# Designing a Minibinder for a Variovorax BLUF Domain Protein

A site that mixes aromatic side chains with charged ones poses a chemical problem: a binder must cover the nonpolar surface without leaving the charges cut off from both water and partners. Here the site belongs to a BLUF domain-containing protein from an unclassified Variovorax, and the binder has 75 residues.

Target sequence: MNDISTCLNENGCNYSVFLRAYTTPRRARSVSSQLIADALARADVVVEEIRAVSAIEAISETRSCLTYIGSQADGNDPASLHSAQFTNALAALASQIESAAHRAISVETFRLASGHPAYPVFWDFGLLITGANEAEMLIGSSSD

Starting binder: SDPALEAVADRVMREMRARGFRVEGVLRLSREINIAFRRGDRIVWHILRLLSPTRIRVEVIDKTSGSERTYEVEV

Predicted complex (target, then binder):
């Protein structure tokens, strides 16, 4: 289990949104869509909107998605989103993203056109951080 | 967020308010603005994504019925 996934689990980040962290080996200059499909281990994955971003943008978008307080009756609890536990988890996640991005060859955001387990979703967030020997990936969405 | 995204979002909010919906939440990202609308028990999402400098994709999801439609706006 990679550091991002450990951070999510230890700090209670998975209560009302889908968040999963993945790691996959990188071989022979694999293209980003191939790395994403490999990390998800699914044949039906279609990736779209792959875009290079800075570490700052990746963190900013992650924070925006995770702190969204919406109108959904079964969505995030506002008190939960302001807890010290959640605040610490978000800070730790941001630190892990920055650390991974600092050593990365590329940082990209993406969306899943198919293969997302929770469609339809209010937000869909994909982050791929590619290093020399492996790629780390965060997949997030609002859950049903 | 991109000024073109904001302009389209403002238009969508005006049109939906005219239909009796209220805005319950807005998520603003660099190339995406997502809006949750409510009218009574009916919940409708508009997901606005900047595809290019001049094109915005709008995905409309009626969460209550499950119906979905998509259209594009040139800006």
């Amino acid at each position: 289990m990679n550091d991002i996934s450990t951070c999510l689990n230890e700090n209670g980040c998975n209560y009302s949104v889908f968040l999963r962290a993945y790691t996959t080996p990188r071989r022979a200059r694999s293209v980003s869509s191939q790395l994403i499909a490999d990390a998800l281990a699914r044949a039906d994955v279609v990736v779209e909107e792959i875009r290079a971003v800075s570490a700052i943008e990746a963190i900013s978008e992650t924070r925006s998605c995770l702190t969204y307080i919406g109108s959904q009756a079964d969505g995030n609890d506002p008190a939960s989103l302001h807890s010290a536990q959640f605040t610490n988890a978000l800070a730790a996640l941001a630190s892990q993203i920055e650390s991974a991005a600092h050593r990365a060859i590329s940082v990209e955001t993406f969306r899943l056109a198919s293969g997302h387990p929770a469609y339809p979703v209010f937000w869909d967030f994909g982050l791929l951080i590619t290093g020399a020997n492996e790629a780390e990936m965060l997949i997030g969405s609002s859950s049903d | 967020s991109d000024p073109a995204l904001e302009a389209v979002a403002d238009r969508v909010m005006r049109e939906m308010r005219a239909r009796g919906f209220r805005v319950e939440g807005v998520l603003r990202l660099s190339r995406e603005i997502n809006i949750a609308f409510r009218r009574g028990d009916r919940i409708v999402w508009h997901i606005l994504r900047l595809l290019s400098p001049t094109r915005i994709r709008v995905e409309v999801i009626d969460k209550t019925s499950g119906s979905e439609r998509t259209y594009e706006v040139e800006v």

All structures and effects on binding come from prediction, not laboratory measurement. Each design mutates the template, the best binder so far. Residues belong to the binder unless assigned to the target.

## The aromatic patch and neighboring helix

Consider L27A, N34D and I61V, which together greatly worsen predicted binding. In the template, L27 lies against target S64, C65, Y68, F122 and W123, N34 hydrogen-bonds to the backbone of target F122, and I61 meets target P120. Trimming L27 plausibly costs packing, but the design has no reliable pose, and no mutation can be singled out.

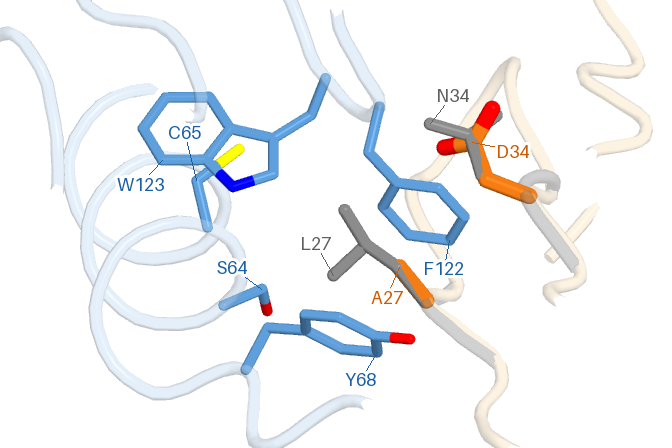
L27A and N34D overlaid on the template pose near target Y68, F122 and W123, with old side chains gray, new ones orange and target residues blue. Only one of the repeated predictions is pictured each time, with dashes for its possible hydrogen bonds; the discussion ignores those that don't recur across predictions.

Predicted affinity for L29E, A36I and R38K is severely compromised, with no dependable binding mode. L29 normally rests on target E61 and C65, where glutamate could be repelled. Isoleucine may crowd target F122, which A36 contacts, while R38 has no lasting partner.

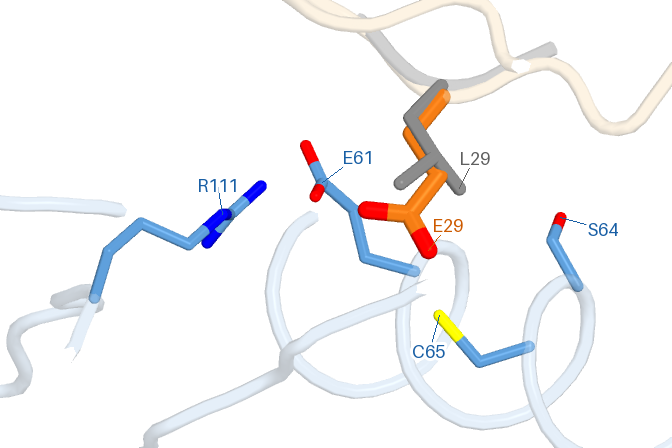
L29E overlaid on the template pose near target E61 and C65.

Under I47Y and K63G, modelled binding is far worse and the pose uncertain. I47 sits against target F122, where a larger, more polar tyrosine may fit poorly. K63 makes no stable contact, although glycine could loosen its loop.

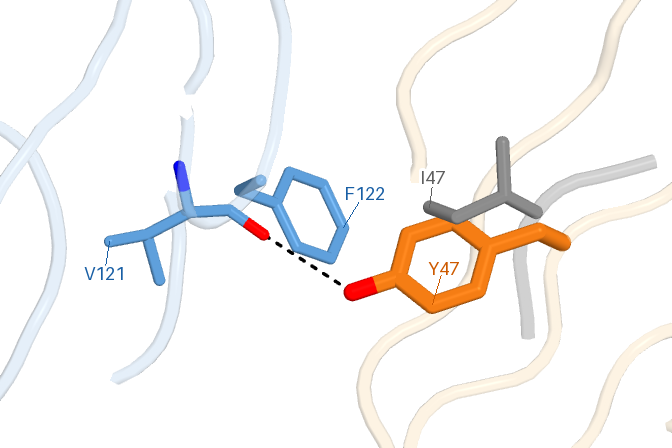
I47Y beside target V121 and F122.

Consider L29I, R38A and L51T, which sharply weaken predicted binding and leave the pose unresolved. Isoleucine branches closer to the backbone than leucine, perhaps spoiling the fit against target E61 and C65. R38 and L51 contribute little direct contact, but their mutations may also matter.

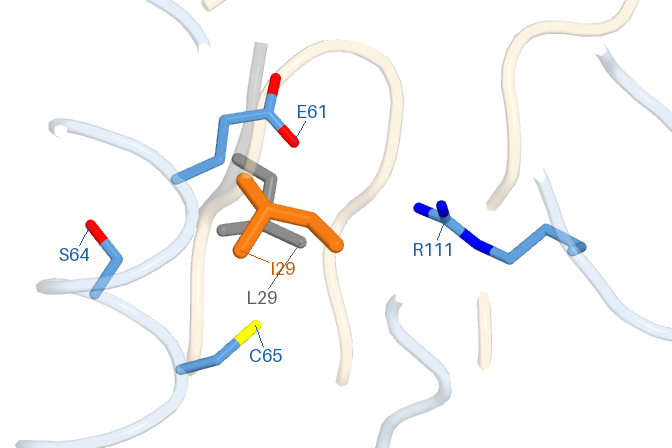
L29I overlaid on the template pose near target E61, S64 and C65.

For S30R with W45M, expected affinity falls steeply, and no convincing complex forms. S30 hydrogen-bonds to target E57 and E61, while W45 covers target V121 and F122. Arginine may be too long despite its complementary charge, and methionine lacks tryptophan's broad face.

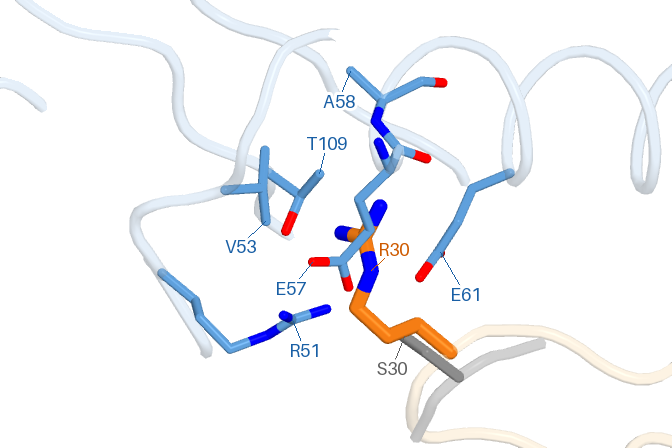
S30R overlaid on the template pose near target R51, E57 and E61.

Under G25L and R38Y, computed binding is much worse. G25, in the first strand, only grazes target Y68, and R38 has no steady partner. Added bulk might disturb the fit, but there is no trustworthy pose to confirm this.

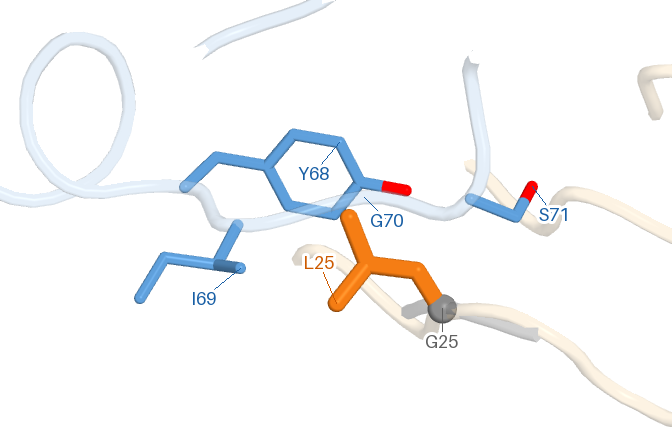
G25L overlaid on the template pose near target Y68, G70 and S71.

## From the aromatic patch to the charged strand

Consider I47F and R57Y, which greatly reduce predicted binding and leave the binder's placement uncertain. Phenylalanine enlarges a side chain already touching target F122, while tyrosine cannot replace the salt bridges from R57 to target E48 and E49. Either change could be responsible.

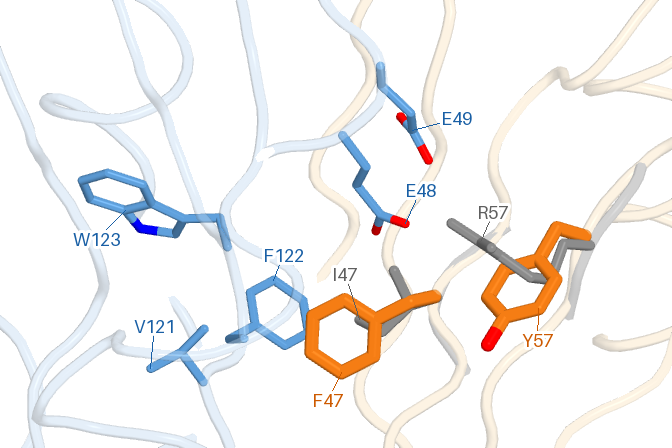
I47F and R57Y overlaid on the template pose near target F122, E48 and E49.

Modelled affinity for V26F, R31N and I35V is badly compromised, without a credible pose. R31 leans on target R51 despite their like charges, so asparagine may sacrifice packing as it relieves repulsion. V26 and I35 merely brush target Y68 and F122, respectively.

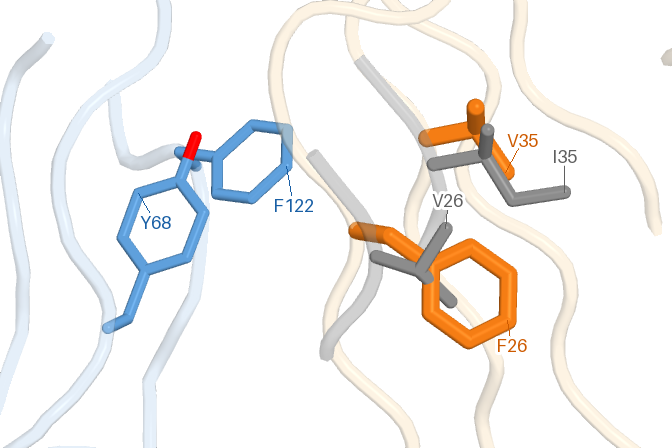
V26F and I35V beside target Y68 and F122.

Under L51K alone, predicted binding is far worse, and no reliable pose emerges. L51 lightly touches target E49, which should welcome a positive charge, so the contacts do not explain this result.

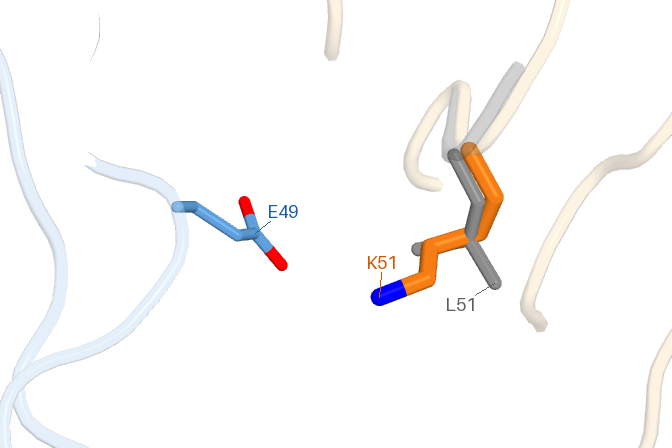
L51K overlaid on the template pose near target E49.

Consider R31W, R38Q and R57H, which severely weaken computed binding and leave the pose in doubt. R31 lies against target R51, R57 pairs with target E48 and E49, and R38 is unpartnered. Removing these arginines probably lessens attraction to a largely acidic site.

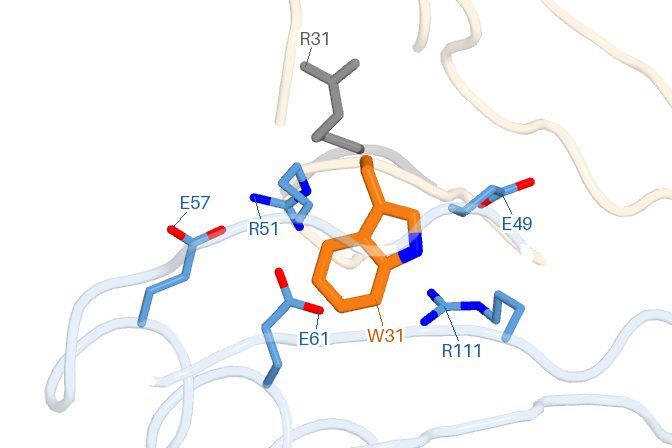
R31W overlaid on the template pose near target E49, R51 and E61.

## The target's loops and acidic rim

Predicted affinity for E24K with I43T is improved. E24 only skims target S71, whereas K24 forms a salt bridge with target D144, which T43 now brushes. W45 also gains a hydrogen bond to target D144, and the S30 backbone to target E61. Charge reversal is a plausible cause, though it is not tested alone. This design becomes the template.

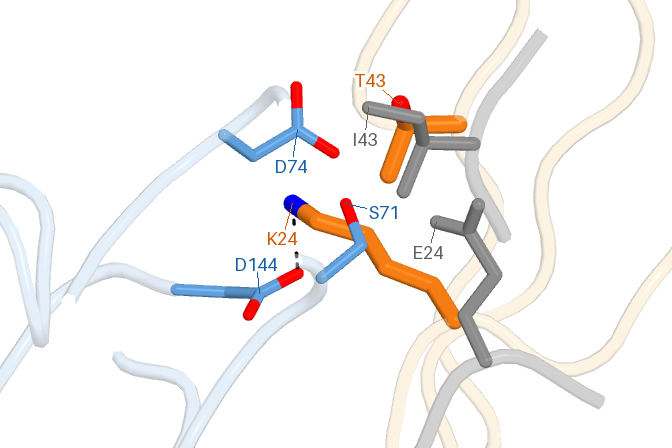
E24K and I43T beside target S71, D74 and D144.

Under V26H, S30D and E68I, modelled binding is worse. D30 loses serine's hydrogen bonds to target E57 and E61 and puts a negative charge near the former, a likely penalty. Position 26 still grazes target Y68, and position 68 loses a faint contact with target P120.

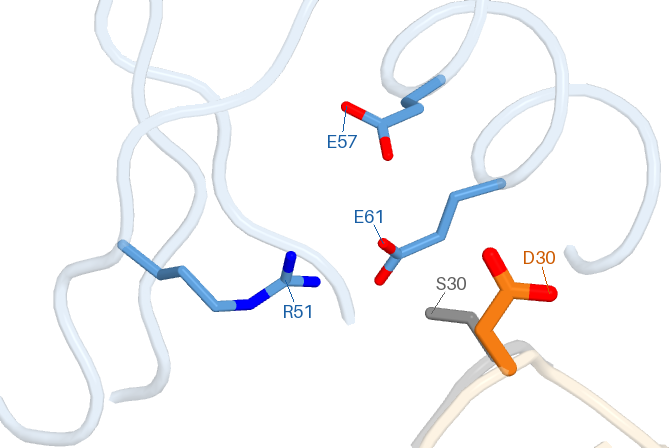
S30D beside target R51, E57 and E61.

Consider R22N, L29P and E68S, which greatly worsen expected binding and yield no dependable pose. R22 and E68 have little contact to lose. Proline may both distort the loop and forfeit leucine's packing against the target helix.

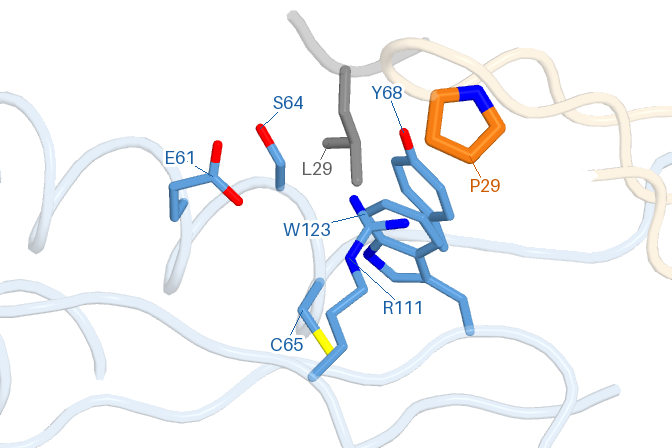
L29P beside target E61, S64 and C65.

For E59K, computed affinity improves. E59 has no steady partner, while K59 just reaches target Y119. E68 gains a hydrogen bond to that tyrosine, although S30 loses its bond to target E57 and its backbone bond to target E61. The benefit may reflect better overall charge complementarity. K59 joins the template.

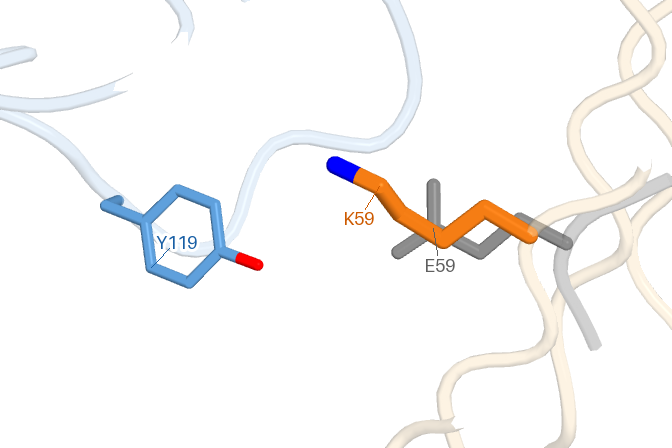
E59K beside target Y119.

Under E32D, L51K and I61V, predicted binding is better, and all three are carried forward. K51 forms salt bridges with target E48 and E49, where leucine had no stable contact. D32 keeps the bridge to target R111 and stays near target E61, while V61 gives up light contacts with target Y119 and V121.

Elsewhere, R31 pairs with target E49, and R38 and K24 engage target D74, although L29 leaves target E61 and E68 loses its hydrogen bond. Since L51K alone is harmful in the starting binder, its effect apparently depends on the surrounding mutations.

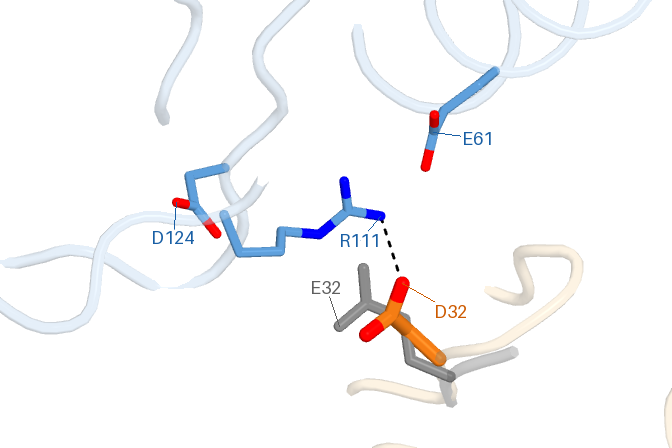
E32D beside target E61, R111 and D124.

Consider G25I and A36H, which make modelled binding far worse. I25 now presses on target Y68, G70 and S71, and H36 retains alanine's contact with target F122. However, K24 loses its backbone hydrogen bond to target S71 and its packing with target D74, and L27 leaves target S64. The added bulk seems to displace the first strand.

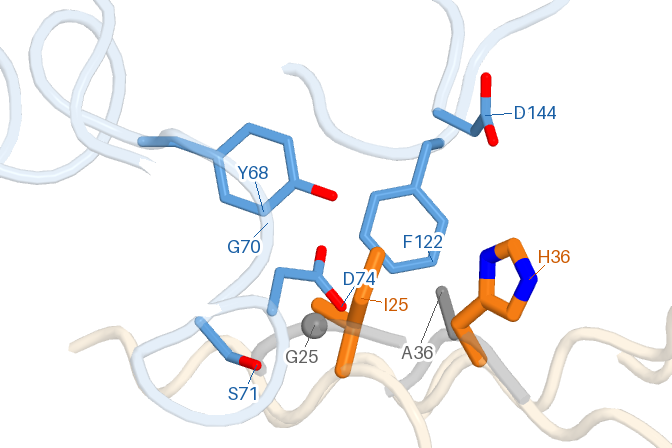
G25I and A36H beside target Y68, G70, S71 and F122.

## The whole interface

The best design carries E24K, E32D, I43T, L51K, E59K and I61V. It is predicted to bind far better than the starting binder, with a confidently modelled interface.

Final binder: SDPALEAVADRVMREMRARGFRVKGVLRLSRDINIAFRRGDRTVWHILRLKSPTRIRVKVVDKTSGSERTYEVEV

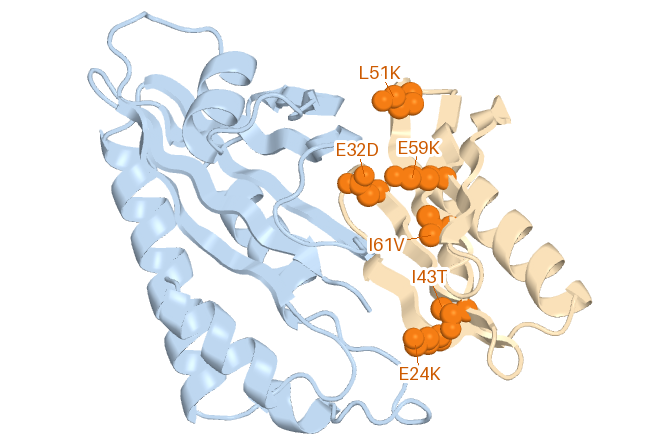
The final complex, with the target pale blue, the binder pale orange and mutated side chains as orange spheres.

The predictions favor a closely fitted center: leucines at 27 and 29 against target C65 and its surroundings, small A36 against target F122, N34 hydrogen-bonding to that residue's backbone, and a broad aromatic W45 over target P120, V121 and F122.

Around this center, they favor positive side chains facing acids: R22, K24 and R38 near target D74, and R31, R49, K51 and R57 near target E48 or E49. Lysine is also preferred to glutamate at 59. Position 32 keeps an acid for target R111, and position 30 a small hydrogen-bonding serine.

They argue against added bulk at 25, 36 and 47, replacing the central leucines, acids at 29 or 30, and losing the charge at 57. These cautions come from combined mutations, so each remains an inference.